Target, a DUF1492 domain-containing protein from Lentilactobacillus hilgardii: MMKKISAKQQRAIDALKHDSDNQLLIQKLQWESTNTDHGDQIENNPQLRDLIYTHEVIKHCLANTSAPTRAIITDMYLHQSDLNTEGIAQKLHMTRRTLYNRRKKFLDELIRLLG

Starting design, a 91-residue minibinder: NSIDEDKYEFEVLEYLKDKLDKKKLKKLIKELGLDTKDQEIANETGYYILKKIRKGKKASDALDEAYQEYDPSYVNLAVDSLSKIYKKIVQ

In silico complex, binder last:
């Protein structure tokens, strides 16, 4: 019996992977809210509200973590590198164990804030 | 340094891939006095990693996939346990 990563961890990873696309979607929905009659306001558009909240939490976590951890999250999820994790760890001058421990700490905080 | 530690762990996994079946792994873990539920999960994870390497996957890729699929604390414990077994075999 092996222990998979949690559903919450997977959702946090997915949010990171989609953050760039979600920023574009936020811009699109904000434009529609501003430029249509009776369009959904931010307060009345749960999709837009959730996207903005998720993006703002990601932004907060990135701003309040260390530069090595930001580099890990960037290379793994935000601007995904062609390197495998061994390559990323070598590039960042850390062991894979250190890389994954830093990732876990970041994901745990992101999960906590996303609720 | 960090590169040497990763390379050591890869060497451990590459060496052990063909030397441990499930029965032998259980025996060696029992001889090490490891009998917690956490260790049992780690042992299955470790054997899973070795099996992928035996089937042709690089140790680095197999370990990376394990970290992405499974709880890192159990992957770490698996590698630590296999490293102990490796030292016992080759000392």
């Amino acid at each position: 019996m092996m222990k998979k990563i949690s559903a919450k961890q997977q959702r946090a990873i997915d949010a990171l992977k989609h953050d760039s696309d979600n920023q574009l979607l936020i811009q699109k929905l904000q434009w529609e809210s501003t430029n249509t009659d009776h369009g959904d306001q931010i307060e009345n558009n749960p999709q837009l509200r959730d996207l903005i909240y998720t993006h703002e939490v990601i932004k907060h976590c990135l701003a309040n973590t260390s530069a090595p951890t930001r580099a890990i999250i960037t290379d793994m999820y935000l601007h995904q590198s062609d390197l495998n994790t061994e390559g990323i760890a070598q590039k960042l001058h850390m062991t894979r164990r250190t890389l994954y421990n830093r990732r876990k700490k970041f994901l745990d905080e992101l999960i906590r804030l996303l609720g | 340094n960090s590169i040497d530690e990763d390379k050591y762990e890869f060497e451990v996994l590459e060496y052990l891939k063909d030397k441990l079946d499930k029965k032998k792994l259980k025996k060696l873990i029992k001889e090490l006095g490891l009998d917690t539920k956490d260790q049992e999960i780690a042992n299955e994870t470790g054997y899973y990693i070795l099996k992928k390497i035996r089937k042709g996957k690089k140790a680095s890729d197999a370990l990376d996939e394990a970290y992405q699929e499974y709880d890192p604390s159990y992957v770490n414990l698996a590698v630590d346990s296999l490293s102990k077994i490796y030292k016992k075999i080759v000392q």

The site has two parts: the target's N-terminal loop, Met1 to Ile5, and a largely helical, basic surface that includes Thr85, Thr95, Arg96, Arg97, Tyr100 and Arg103. All structures and outcomes here come from computational prediction, and real binding may differ. Each mutant carries substitutions in the binder and is compared with the reference, the best design so far.

## Mutant 1

Problem: What does Ser2Pro do at the start of helix 1?

Solution: It is predicted to be advantageous and becomes the reference. Proline rests against target Met94 and Thr95, as serine does, while binder Asp6 and Thr45 lose their packing on target Arg96 and Met2, respectively. The contacts do not explain the gain, but proline's rigid ring may steady the helix's first turn.

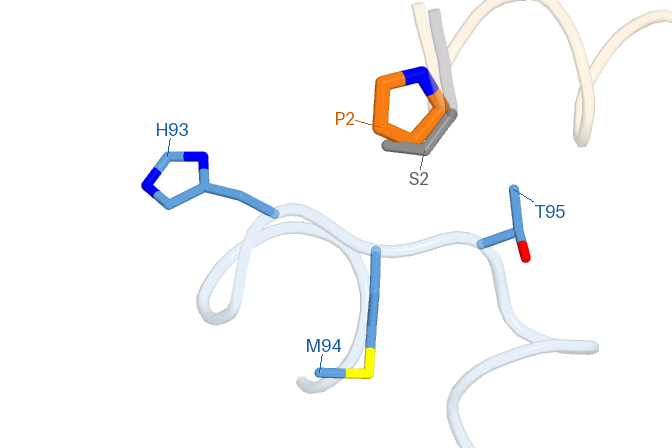
Ser2Pro beside target His93, Met94 and Thr95, with the old side chain gray, the new one orange and target residues blue. These views use one predicted model apiece and draw its polar contacts as dashes; the text follows the consensus of the predictions, so the two can differ.

## Mutant 2

Problem: How does the charge reversal Glu9Arg in helix 1 fare?

Solution: It ranks higher and is carried forward. Glu9's salt bridge with target Arg97 gives way to arginine packing against that residue despite their like charges. Binder Glu5 now pairs with Arg97, and the Asp6 and Thr45 contacts return, though Asn76 leaves Arg97. With binder Glu5, Asp6 and Asp80 already in this area, removing an acid may relieve crowded negative charge.

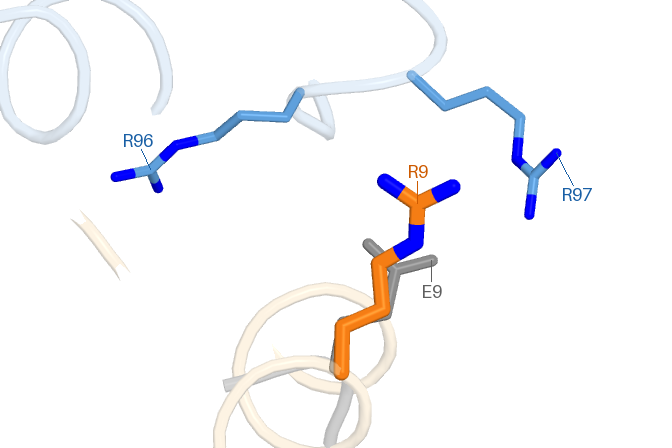
Glu9Arg with target Arg96 and Arg97.

## Mutant 3

Problem: Does Lys55Asn in helix 3 matter?

Solution: The ranking is essentially unchanged, so the reference stays. Neither side chain makes lasting contact with the target, which probably explains the indifference. Binder Asn76 regains its packing on target Arg97 without evident benefit.

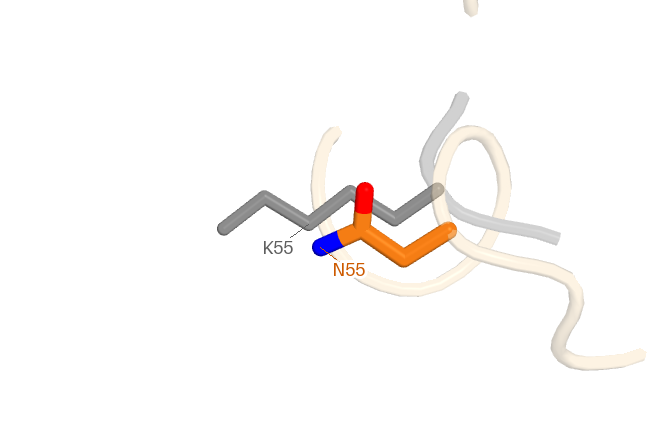
Lys55Asn, with no target residue near enough to draw.

## Mutant 4

Problem: What follows from Gln68Glu/Lys84Ala, in helices 4 and 5?

Solution: The pair is predicted to be tolerated, without displacing the reference. Gln68 only grazes the target, whereas glutamate forms a salt bridge with target Arg103. Position 84 has no steady contact either way. Binder Asp71 gains a salt bridge to target Lys104 but loses its backbone hydrogen bond to Lys3, and binder Thr45 leaves target Met2. These gains and losses may cancel.

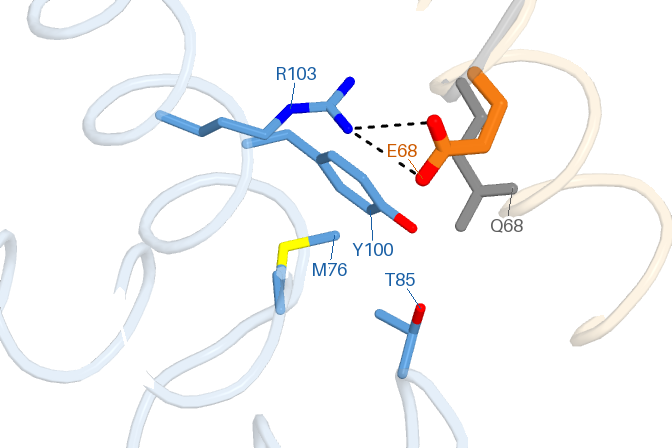
Gln68Glu with target Met76, Thr85, Tyr100 and Arg103.

## Mutant 5

Problem: What is the effect of Asp6Glu/Ile41Tyr, in helices 1 and 3?

Solution: It is predicted to be severely damaging and is dropped. In the reference, Asp6 lies against target Thr95 and Arg96, hydrogen bonding to the arginine's backbone and pairing with its charge. Ile41 packs against target Met2. The mutant has no reliable placement on the target. A longer acid could spoil the first fit, or a bulky ring the second, but the two cannot be separated.

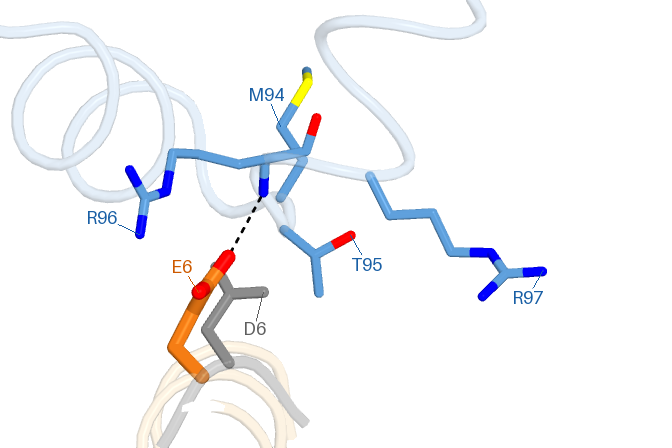
Asp6Glu with target Met94, Thr95, Arg96 and Arg97.

## Mutant 6

Problem: How does helix 4 respond to Asp64His?

Solution: The mutant ranks far lower, and Asp64 stays. The aspartate touches target Thr85, forms a salt bridge with Arg96 and hydrogen bonds to Tyr100. With histidine, the complex cannot be modelled with confidence. A larger, mostly neutral ring is probably a poor replacement for a compact carboxylate that serves both polar partners.

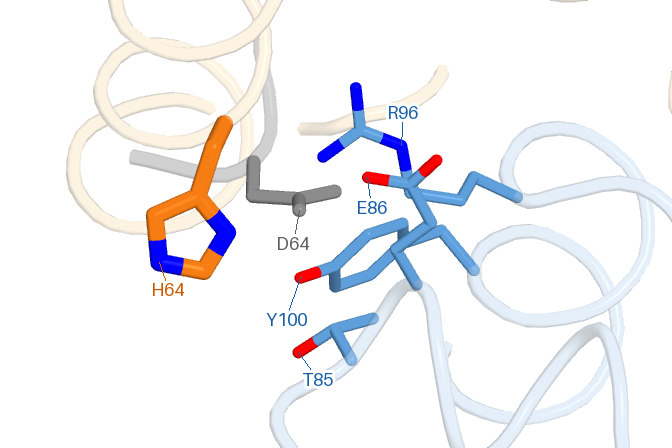
Asp64His with target Thr85, Glu86, Arg96 and Tyr100.

## Mutant 7

Problem: What happens with Asp71Trp, in the loop between helices 4 and 5?

Solution: Heavy damage is predicted, so the reference stands. Tryptophan keeps the backbone hydrogen bond to target Lys3 and adds packing against it. Binder Pro72 gains contact with target Tyr100, while Pro2 loses target His93. These shifts hardly explain so large a fall. Aspartate may suit the loop's shape, or the nearby target lysines, better than a large hydrophobic ring.

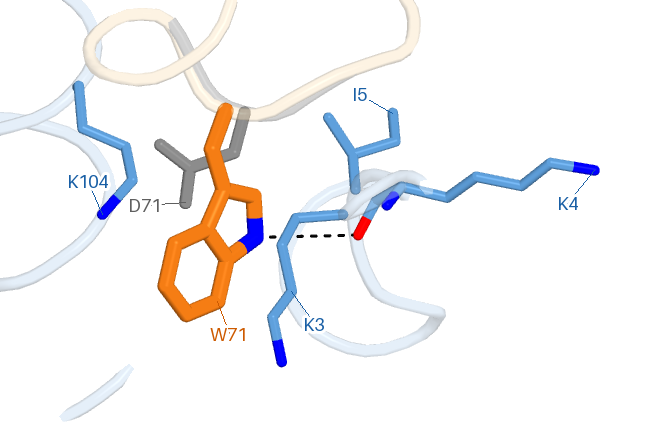
Asp71Trp with target Lys3, Lys4, Ile5 and Lys104.

## Mutant 8

Problem: Where does Thr45Val/Lys55Asn, both in helix 3, rank?

Solution: It ranks about level and is not adopted. Valine lacks threonine's contact with target Met2, and position 55 remains uninvolved. Binder Tyr48 also leaves Met2, and Glu44 trades its hydrogen bond to target Met1 for packing on Met2. Elsewhere, binder Gln68 and Asp71 gain polar contacts with target Arg103 and Lys104, possibly compensating. Thr45's contact appears dispensable.

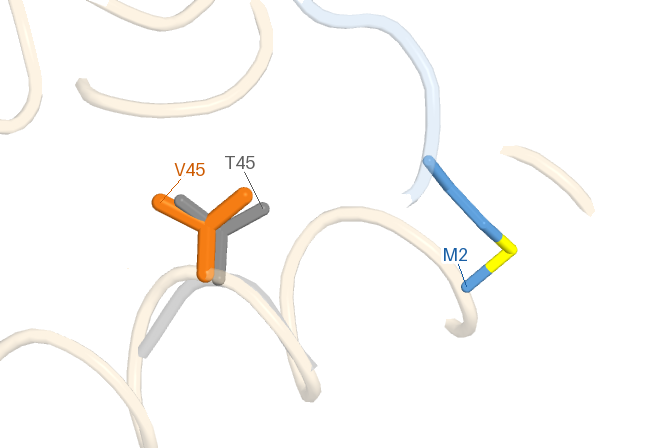
Thr45Val with target Met2.

## Mutant 9

Problem: What does the extra methylene of Asp80Glu do in helix 5?

Solution: This mutant ranks much lower and is set aside. Asp80 forms a salt bridge with target Arg97, but glutamate finds no steady partner. Binder Asp64 also gives up its hydrogen bond to target Tyr100, which binder Gln68 takes over. Since the charge is unchanged, the longer chain probably misplaces the carboxylate.

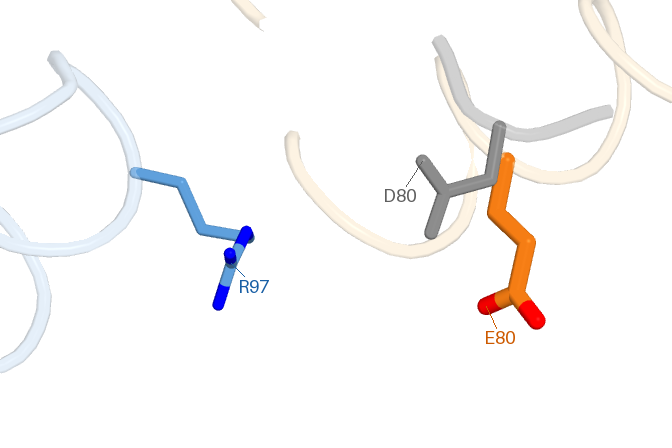
Asp80Glu with target Arg97.

## Mutant 10

Problem: How does Pro2Ser/Asp64Ser, in helices 1 and 4, compare?

Solution: The combination is predicted to be very damaging and is discarded. It removes the proline lying against target His93, Met94 and Thr95, along with the carboxylate serving Arg96 and Tyr100. No trustworthy binding pose results. Because the starting design docks with Ser2, the uncharged Ser64 is the likelier cause, though this mutant does not isolate it.

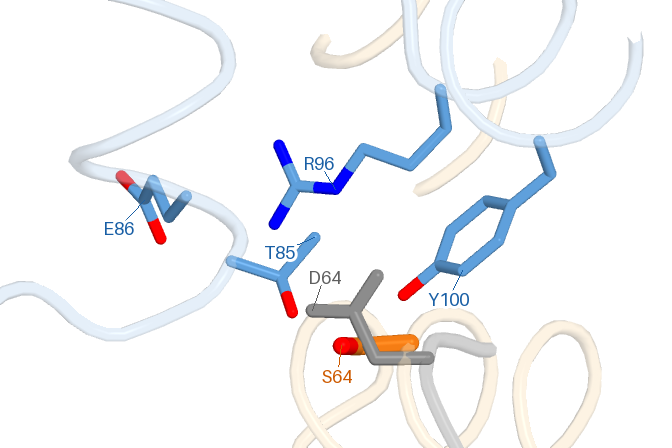
Asp64Ser laid onto the reference's pose, with target Thr85, Glu86, Arg96 and Tyr100.

## Mutant 11

Problem: What comes of Tyr48Gln/Pro72Lys, in helices 3 and 5?

Solution: It falls far below the reference, which is retained. Tyr48 ordinarily packs against target Met2, and Pro72 against target Lys104, but the mutant's position on the target is uncertain. Glutamine offers methionine less nonpolar surface, and lysine brings positive charge to a basic patch. Either or both could be responsible.

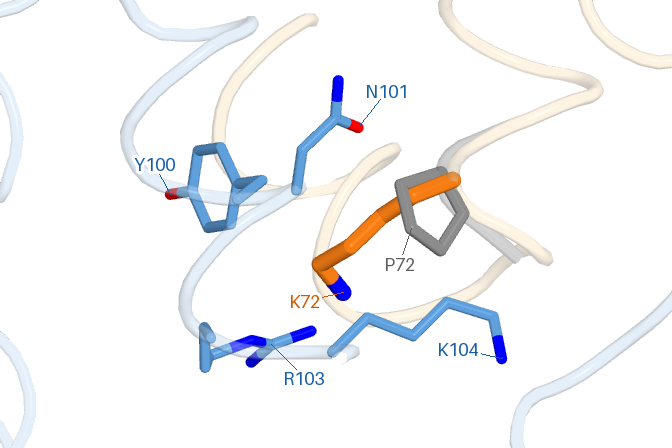
Pro72Lys laid onto the reference's pose, with target Tyr100, Asn101, Arg103 and Lys104.

## Mutant 12

Problem: What do the shorter side chains of Glu44Asp/Glu69Thr do in helices 3 and 4?

Solution: Together they are predicted to be advantageous, giving a new reference. Asp44 preserves the packing and hydrogen bond with target Met1, and Thr69 preserves the backbone hydrogen bond with target Ile5. Binder Gln68 gains hydrogen bonds to target Thr85 and Tyr100, while Thr45 leaves target Met2. Better seating of helix 4 may explain the gain, but neither substitution can be credited alone.

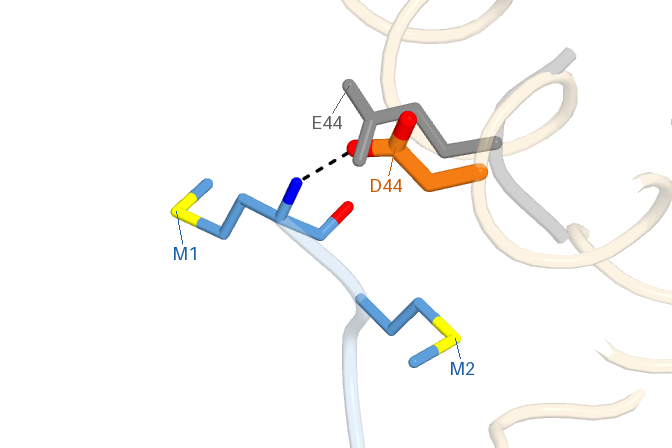
Glu44Asp with target Met1 and Met2.

## Mutant 13

Problem: Can Asp64Leu be accommodated in helix 4?

Solution: It ranks far lower and is not kept. Leucine is branched like aspartate but can offer neither the salt bridge to target Arg96 nor the hydrogen bond to Tyr100. As with histidine and serine, no convincing complex emerges. The shared loss of the carboxylate suggests that charge and hydrogen bonding matter here.

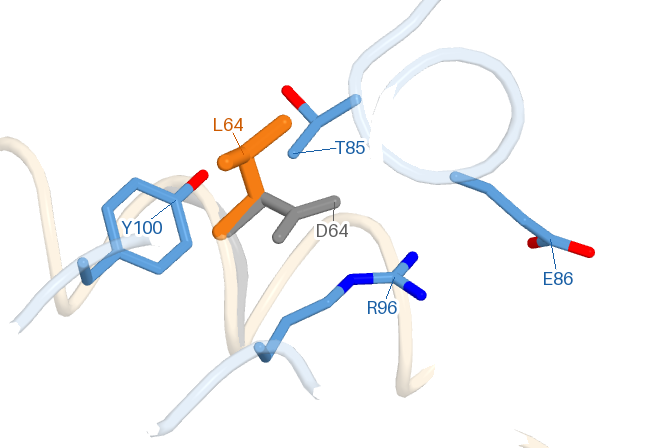
Asp64Leu laid onto the reference's pose, with target Thr85, Glu86, Arg96 and Tyr100.

## Mutant 14

Problem: How does Arg9Leu affect helix 1?

Solution: It is predicted to be tolerated, and the reference keeps Arg9. Leucine lacks arginine's contact with target Arg97, and binder Glu5 loses its salt bridge there, while binder Leu63 and Asp64 gain packing on target Arg96. Neither the positive charge nor the Glu5 bridge seems necessary. The earlier gain from Glu9Arg may therefore come mainly from removing glutamate.

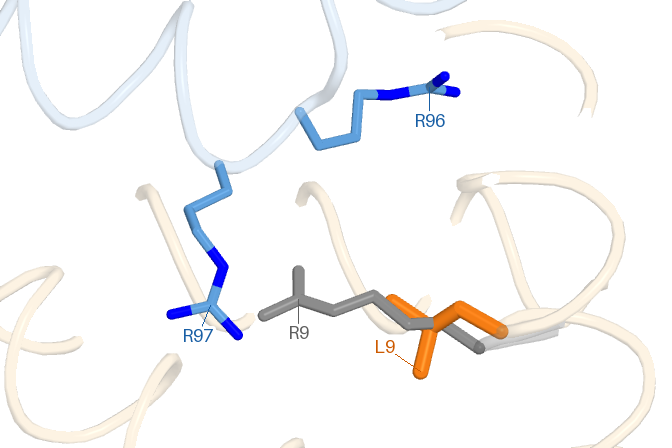
Arg9Leu with target Arg96 and Arg97.

## Mutant 15

Problem: What is the result of Arg9Glu/Ser60Ala, in helices 1 and 4?

Solution: The pair ranks lower and is left behind. Glu9 recovers its salt bridge with target Arg97 as binder Glu5 loses its own. Ser60 brushes target Glu86 and Arg96, whereas alanine brushes only Arg96. The decline fits the idea that glutamate is unfavorable at position 9, although losing the serine hydroxyl may contribute.

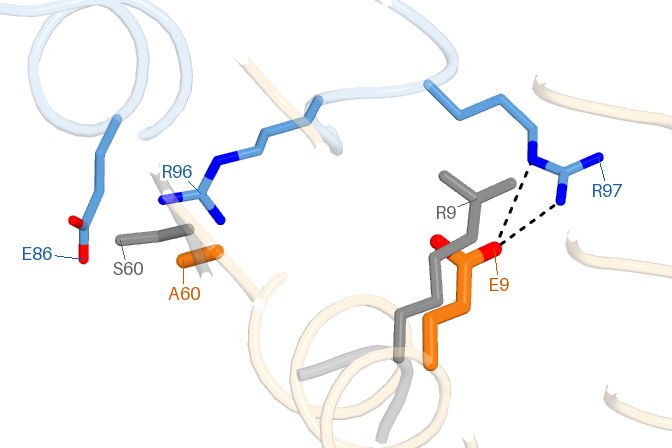
Arg9Glu/Ser60Ala with target Glu86, Arg96 and Arg97.

## Mutant 16

Problem: How does Tyr48Arg in helix 3 perform?

Solution: It is predicted to be damaging, so Tyr48 remains. Arginine still lies against target Met2, but binder Asp44 loses its hydrogen bond to the backbone of target Met1. An aromatic ring may support this end of the target better than a flexible polar chain, which would also fit the glutamine mutant.

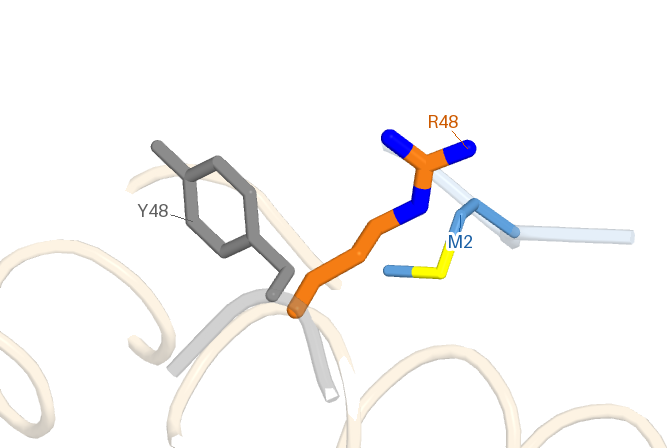
Tyr48Arg with target Met2.

## Mutant 17

Problem: What does Pro72Thr do at the start of helix 5?

Solution: The mutant ranks higher and becomes the reference. Threonine keeps proline's contact with target Lys104 and adds packing on Tyr100. Binder Phe10, Leu63 and Asp64 gain packing on target Arg96 as Tyr67 loses it, and both the Glu5 bridge and the Arg9 packing with target Arg97 disappear. A small, uncharged side chain, with a freer backbone than proline allows, may let this region settle closer.

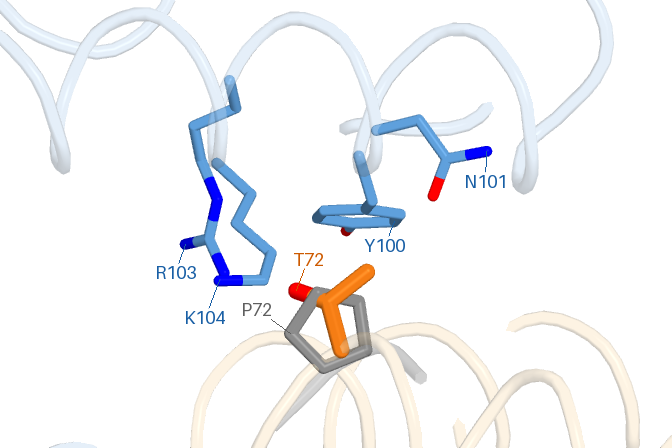
Pro72Thr with target Tyr100, Asn101, Arg103 and Lys104.

## The resulting design

The best design carries Ser2Pro/Glu9Arg/Glu44Asp/Glu69Thr/Pro72Thr. It ranks far above the start, and its interface is predicted with confidence.

Final sequence: NPIDEDKYRFEVLEYLKDKLDKKKLKKLIKELGLDTKDQEIANDTGYYILKKIRKGKKASDALDEAYQTYDTSYVNLAVDSLSKIYKKIVQ

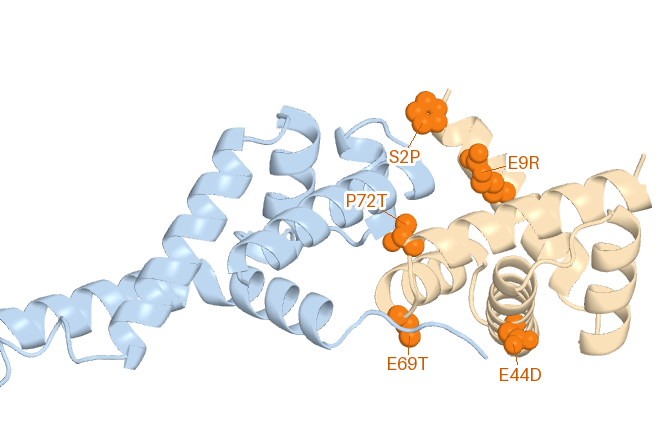
The whole final complex, with the target pale blue, the binder pale orange and the side chains that differ from the start as orange spheres.

## What this target wants

The predictions favor short acids placed precisely against the target's arginines: binder Asp64 at Arg96 and Tyr100, Asp80 at Arg97, and probably Asp6 at Arg96. Binder Phe10 and Leu63 add nonpolar packing on Arg96, while Tyr67, Gln68 and a small Thr72 gather around target Tyr100.

The target's N-terminal loop is held by backbone hydrogen bonds from binder positions 69 and 71, by Asp44 at Met1, and by packing from Ile41, Tyr48 and Tyr70 at Met2. Proline is preferred to serine at binder position 2, and arginine or leucine to glutamate at 9. Position 55 appears permissive, as do 45 and 84 in the combinations tried.

The predictions argue against removing the carboxylate at 64, lengthening the acid at 80, or placing tryptophan at 71 or arginine at 48. Glutamate at 6, tyrosine at 41, glutamine at 48 and lysine at 72 are suspect, though each is seen only in a pair. An added salt bridge is no guarantee of tighter predicted binding, even on this basic surface.